A minibinder against a GntR-type helix-turn-helix protein

A phenylalanine on a short strand lies at the centre of this site, with a tyrosine and an arginine nearby and a proline-rich tail running off to one side. It belongs to an HTH GntR-type domain-containing protein from Actinomycetes, and the binder was an 89-residue helical miniprotein. Structures and outcomes alike were computed, not measured, and reflect a model's in silico estimate of binding.

Target sequence: MNFQPDAEIDHEGPVTPYQQLAGILRARIKRGDWQPNRAISSETQLVQQYGLARTTVRRAIAVLVEEGLVFTVPQRGTYVAPQPEGSDGE

Starting binder: SEEERRQRRRRSMARKWAQFYRNLIEPGESDESLAQFLEGFHEYLMRMPDLEMALAAADAVLAQFRAEGASPELLAMLEEIRRALRAKQ

Predicted starting complex, target first:
């Protein structure tokens, strides 16, 4: 499912908020909102931005980690993983 | 050729991880800070479906560790990651 990077969470639709947030964050990563050497928005910032519970935000990030799009460095944050050339768009 | 494209991707991956490492990790970072990086790095590499790309990334970071004179303990941690990757096959 493809989300727009500027989409808002739809609390009344069939897709859960954490799946929506994961899709939105994936779109933002593809758009280049975060550089690989910088952490993405923190859990606290995402809670504030999207109005979601912290556990929901953590689940969304876990989806992205499982997909290999980001990785978490303890004590430092979650980072967009570098991609090899020729794999832009997946 | 496909072999040439695969080699270019491998070199690209190595270059990008070397640059990512240098941008994220300051010279003189503590062993604790580097071990924390390796913990996240290990988890990420183990999830990669392409073993060749995962090893390219690991080798790029290993080269950075060696160039900076990383402690034997850190080098051993990274070697264990490489061993775990090969064991996936």
């Amino acid at each position: 499912m493809n989300f727009q990077p500027d989409a808002e969470i739809d609390h009344e639709g069939p897709v859960t908020p954490y799946q929506q947030l994961a899709g939105i964050l994936r779109a933002r990563i593809k758009r280049g909102d975060w550089q690989p050497n910088r952490a993405i928005s923190s859990e606290t910032q995402l809670v504030q931005q999207y109005g979601l519970a912290r556990t929901t935000v953590r689940r969304a990030i876990a989806v992205l980690v499982e997909e290999g799009l980001v990785f978490t460095v303890p004590q430092r944050g979650t980072y967009v993983a570098p991609q090899p050339e020729g794999s832009d768009g997946e | 050729s496909e072999e040439e494209r695969r080699q270019r991707r491998r070199r690209s991956m190595a270059r990008k991880w070397a640059q990512f490492y240098r941008n994220l990790i300051e010279p003189g970072e503590s062993d604790e800070s580097l071990a924390q990086f390796l913990e996240g790095f290990h988890e990420y590499l183990m999830r990669m479906p392409d073993l060749e790309m995962a090893l390219a990334a690991a080798d790029a970071v290993l080269a950075q560790f060696r160039a900076e004179g990383a402690s034997p303990e850190l080098l051993a941690m990274l070697e264990e990651i490489r061993r775990a990757l090969r064991a996936k096959q």

At the start, the binder's first helix ran along the target's tail, P82 to E85, and set W17 and F20 against that central phenylalanine, target F71. The second helix reached target P74 to R76 at one end and V65 and E66 at the other. Each step was made on the current lead, initially this design.

The first step, F20W in the first helix, underperformed in silico. Binder F20 had touched target P36, N37, F71, Y79 and P82. The larger indole hydrogen-bonded to the P36 backbone but left N37, perhaps a sign that it sat differently in the site.

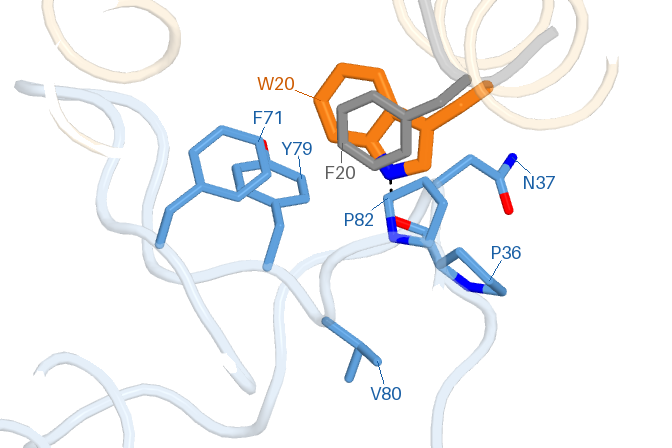
F20W near target P36, N37, F71 and Y79, with the old side chain gray, the new one orange and target residues blue. Only one of the repeated predictions is pictured each time, with dashes for its possible hydrogen bonds; a bond that most other predictions lack is treated as absent in the text.

With F20L+G40T+R47Y, predicted affinity fell. The leucine kept only target Y79 and P82. In the second helix, threonine reached target F71, while tyrosine gave up the arginine's salt bridge to target E66 and its contact with V65. Any of the three could have been responsible.

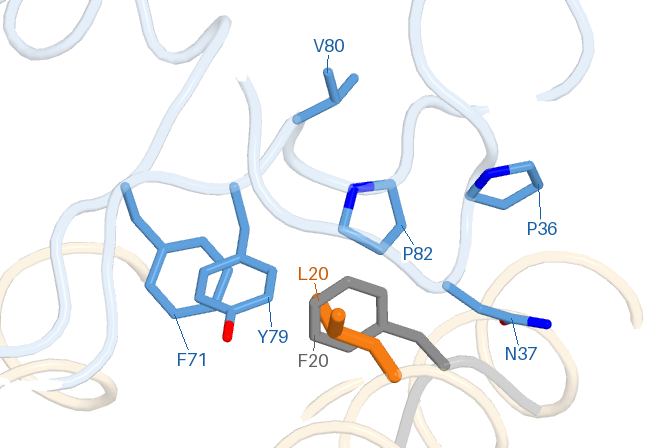
F20L with target P36, N37, F71, Y79 and P82.

S12L, in the first helix, left predicted affinity about level. The serine had touched target P84 and E85 and hydrogen-bonded to the E85 backbone. Leucine merely rested against E85, suggesting that the bond mattered little.

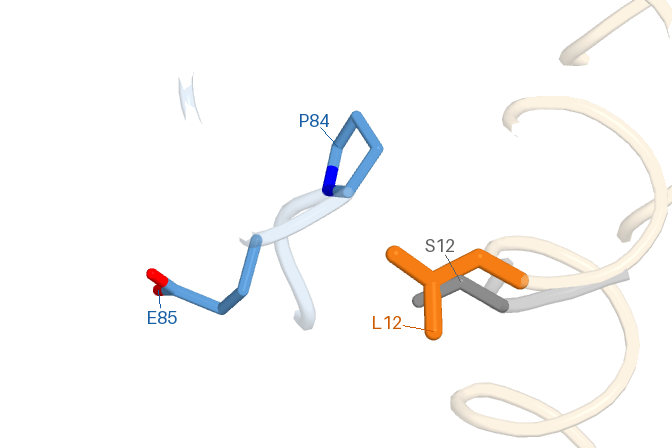
S12L beside target P84 and E85.

S12D also scored about even with the current lead. Aspartate kept the backbone bond to target E85 and lost P84, with no evident penalty for placing a negative charge near a glutamate.

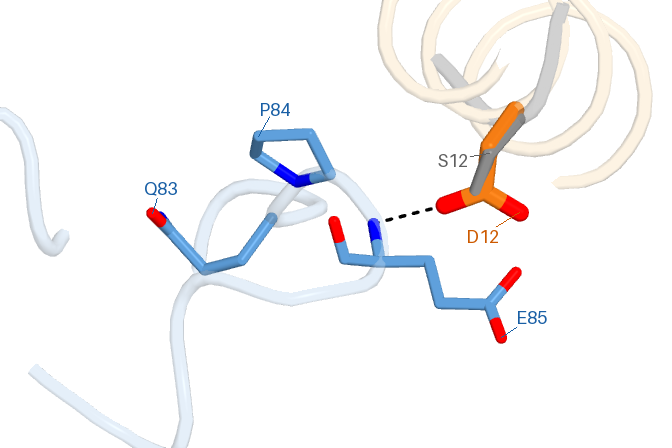
S12D beside target Q83, P84 and E85.

L24H, at the end of the first helix, scored below the current lead. Histidine kept target Y79 and the backbone bond to R76, but traded packing against R76 for contact and a hydrogen bond with N37. Binder N23 lost target N37 and binder F20 lost target P36, so the polar ring may have unsettled its neighbours.

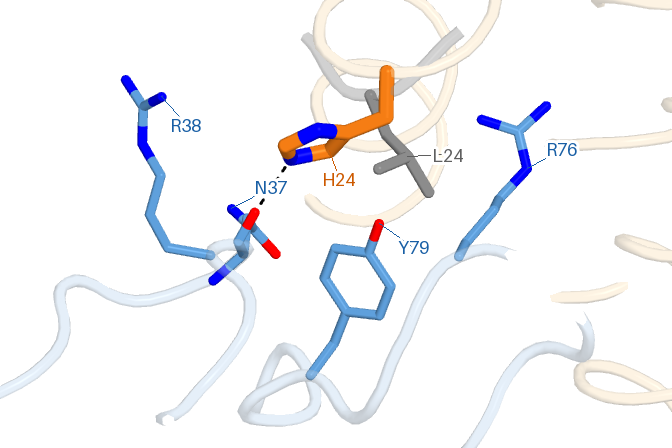
L24H among target N37, R38, R76 and Y79.

F41L, in the second helix, made no real difference in silico. The phenylalanine had only grazed target F71. Leucine made steadier contact, and binder Y44 gained a hydrogen bond to the target G68 backbone, but neither brought a gain.

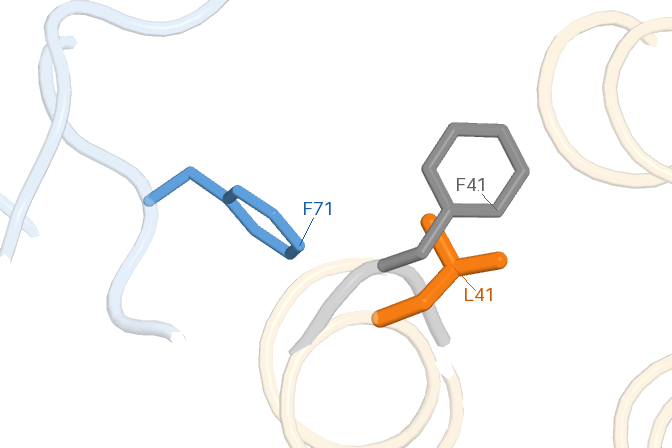
F41L next to target F71.

With M13L, predicted affinity rose. Methionine, in the first helix, had touched only target P84. Leucine covered Q83 as well, and binder M53 came against P84. A branched, less flexible side chain plausibly made a better seat for the tail. This became the current lead.

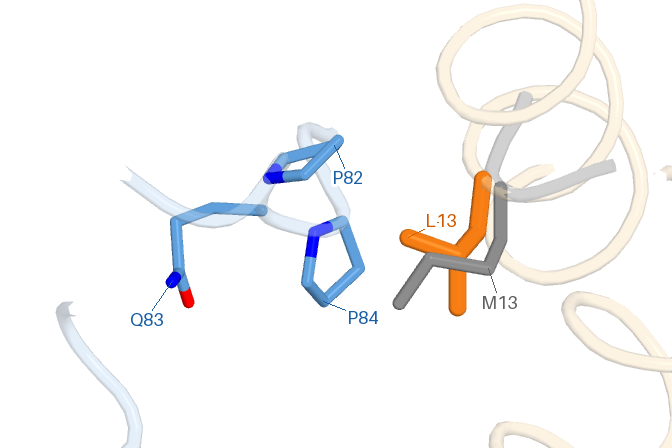
M13L against target P82, Q83 and P84.

L13F+E39P+R47L underperformed in silico. Phenylalanine kept the leucine's contacts, but the proline lost target P74 and leucine at 47 could not pair with target E66. Proline also tends to disrupt a helix, so suspicion falls on the second-helix replacements, though neither was isolated.

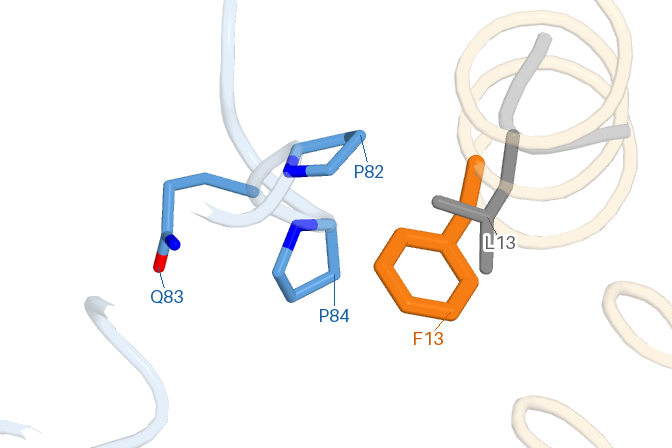
L13F against target P82, Q83 and P84.

F20W, now on the L13 background, scored far below the current lead. The tryptophan hydrogen-bonded to the backbone of target P36 and V80 and again left N37, while binder M53 lost target P84. These shifts hardly explain the size of the drop.

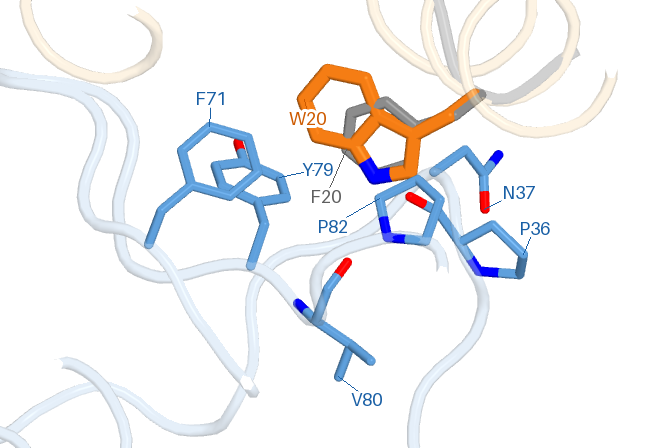
F20W with target P36, N37, F71, Y79, V80 and P82.

Predicted affinity was essentially unchanged by S33K in the second helix. The serine's hydrogen bond to target R76 disappeared and lysine found no steady partner, so that bond appeared dispensable.

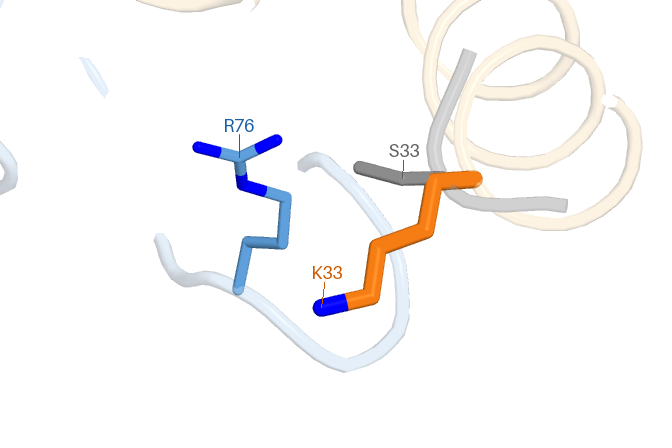
S33K near target R76.

For R15E+G40M+R47A, predicted affinity was much lower. Position 15, in the first helix, had no steady contact either way, and alanine removed the salt bridge to target E66. Methionine pressed on target F71 and P74 where glycine had left room, and binder S33, Q36 and E39 lost their contacts with target R76, Q75 and P74, respectively.

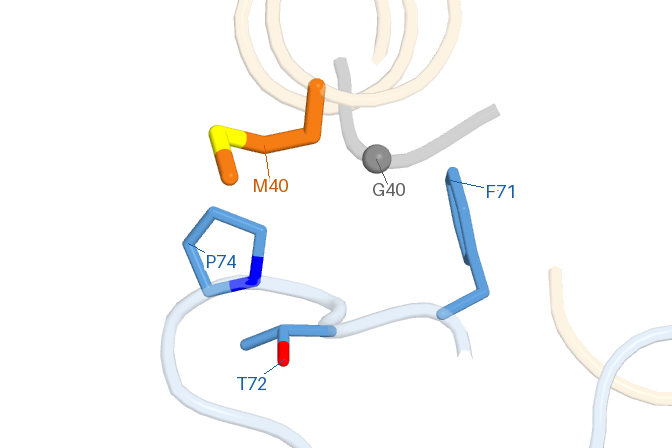
G40M facing target F71, T72 and P74.

G40Q alone also underperformed in silico. Like methionine, glutamine met target F71 and P74, while binder S33 lost target R76 and binder Q36 lost target Q75. I infer that a side chain here props the second helix away from the target, which would fit the threonine variant too.

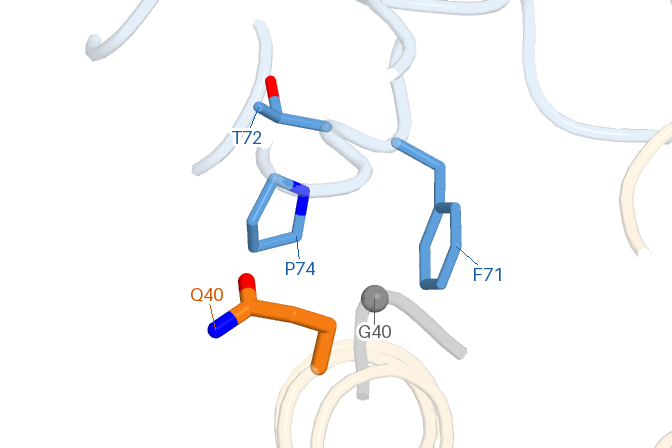
G40Q facing target F71, T72 and P74.

K16S+F20W+S33M scored below the current lead. Serine, in the first helix, exchanged the lysine's contact with target E85 for a bond to the Q83 backbone, and tryptophan again favoured target P36 over N37. Methionine lay against target R76, which gained a hydrogen bond from binder Q36 but lost binder L24 and its salt bridge with binder E29. The effects could not be separated.

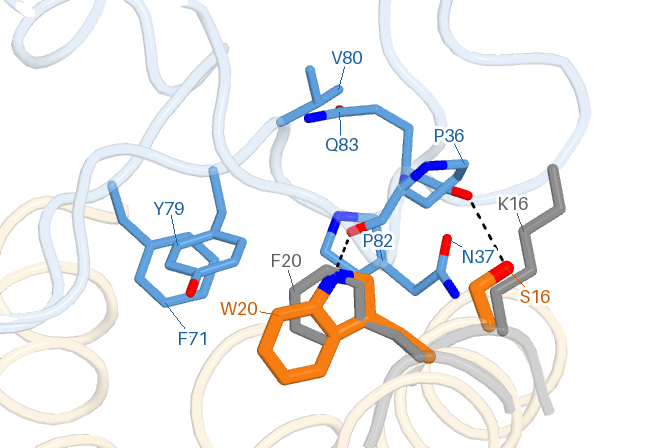
F20W and K16S with target P36, N37, F71, Y79, P82 and Q83.

R8N+L13F+F20L, all in the first helix, performed on a par with the current lead in silico. Position 8 stayed clear of the target, and phenylalanine at 13 added target P82. This time leucine at 20 held target N37, F71 and P82, so an aromatic ring there did not seem essential.

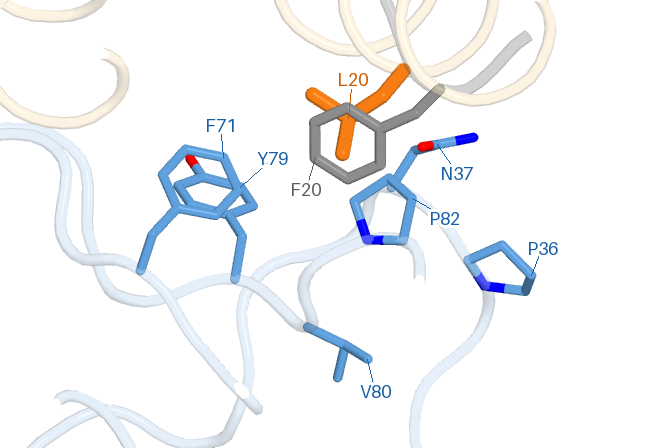
F20L among target P36, N37, F71, Y79 and P82.

I25A, in the loop between the first two helices, outperformed the current lead in silico. Isoleucine had only brushed target R76, and alanine made no steady contact. Elsewhere, binder L13, Q36 and F37 gained target P82, R76 and V73, respectively, while binder F20 lost target P36 and Y79 and binder N23 lost target N37. Trimming the loop residue may have let the helices resettle. The replacement was carried forward.

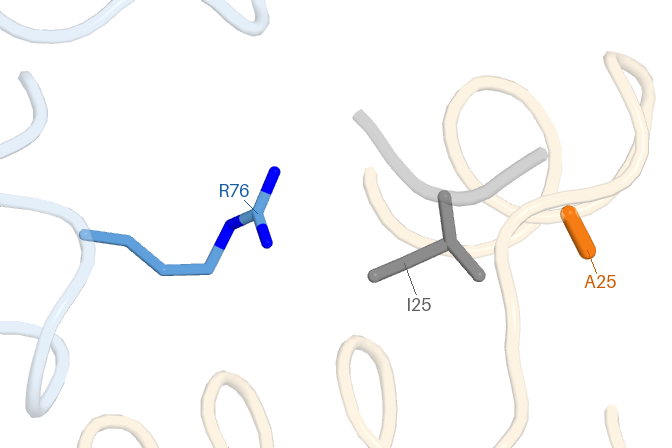
I25A near target R76.

S12H left predicted affinity much as it was. Histidine lost the serine's bond to the target E85 backbone and only skimmed P84, again pointing to a tolerant position.

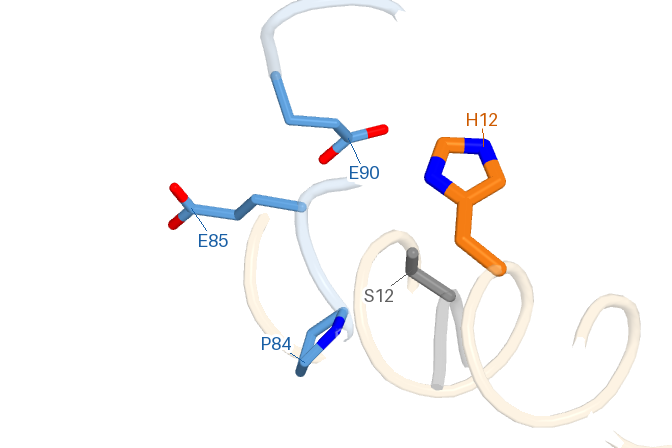
S12H with target P84, E85 and E90.

With F20W+Y21F+S33M, predicted affinity was higher, and this became the current lead. Binder F20 had by then touched only target F71 and P82. Tryptophan kept both and added Y79 and N37, with a backbone hydrogen bond to N37. Its neighbour at 21 had no steady target contact before or after. Methionine replaced the serine's bond to target R76 with packing, and that arginine gained a bond from binder Q36 while losing binder E29.

No single replacement can take the credit. Still, every underperforming tryptophan had bonded to target P36 and left N37, whereas this one held N37. The A25 background or the loss of the hydroxyl at 21 may have allowed that fit.

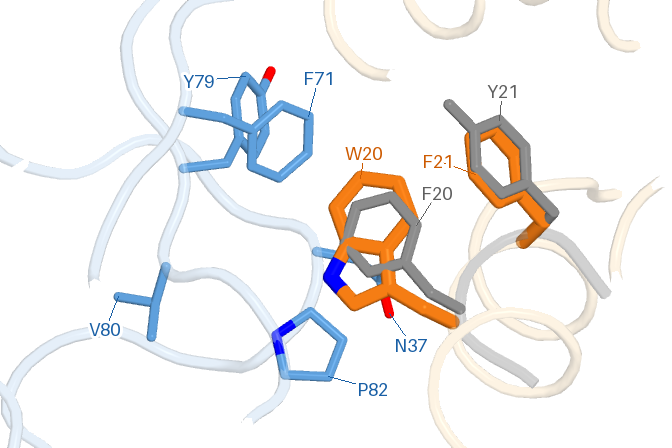
F20W and Y21F with target N37, F71, Y79, V80 and P82.

E2D scored about the same as the current lead. Neither acid made steady target contact from the start of the first helix, and the charge was conserved.

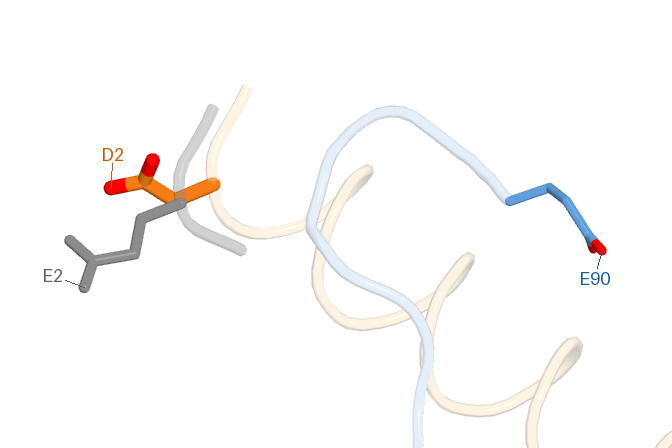
E2D with target E90.

With L24E+F37A+Y44E, predicted affinity fell sharply, and the model could no longer place the binder reliably. Binder L24 had been only marginally near target N37. In the second helix, however, F37 had covered target V73, R76 and Y79, and Y44 had lain against target G68, F71 and A81, bonding to the G68 backbone. Removing both rings while adding two acids probably stripped away much of the hydrophobic interface.

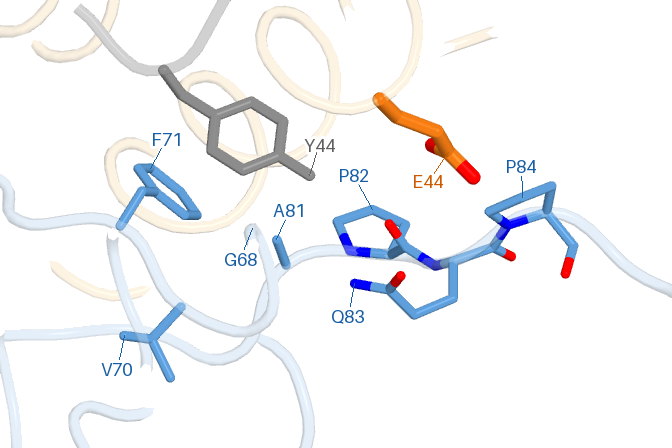
Y44E, laid onto the earlier design's pose, with target G68, V70, F71, A81 and P82.

The best design overall carried M13L+F20W+Y21F+I25A+S33M. It scored far above the starting binder in silico, with a confidently modelled interface.

Final binder: SEEERRQRRRRSLARKWAQWFRNLAEPGESDEMLAQFLEGFHEYLMRMPDLEMALAAADAVLAQFRAEGASPELLAMLEEIRRALRAKQ

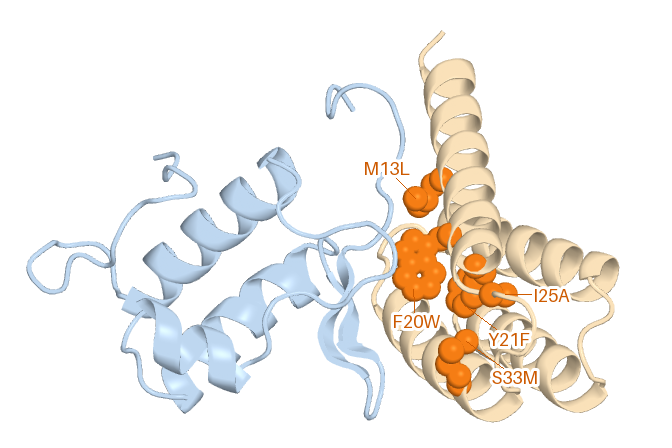
The final complex, with the target pale blue, the binder pale orange and side chains that differ from the start as orange spheres.

The predictions favor a binder that covers target F71, V73, Y79, A81 and P82 with large hydrophobic side chains. Binder W17, W20, F37 and Y44 did that job, though W17 was never varied and F37 and Y44 were only replaced together. Tryptophan at 20 depended on context, and underperformed both times it was introduced alone. Along the target's tail, leucine was preferred to methionine at binder 13, while binder 12 accepted polar, acidic and hydrophobic residues. Target R76 ended up against binder M33, Q36 and F37, and alanine suited the nearby loop at 25.

The predictions also favor keeping glycine at binder 40 and, less certainly, R47 opposite target E66, since every variant lacking that arginine underperformed, always alongside other replacements. The things to avoid are bulk at 40, histidine at 24, probably proline within the second helix, and the combined loss of the rings at 37 and 44.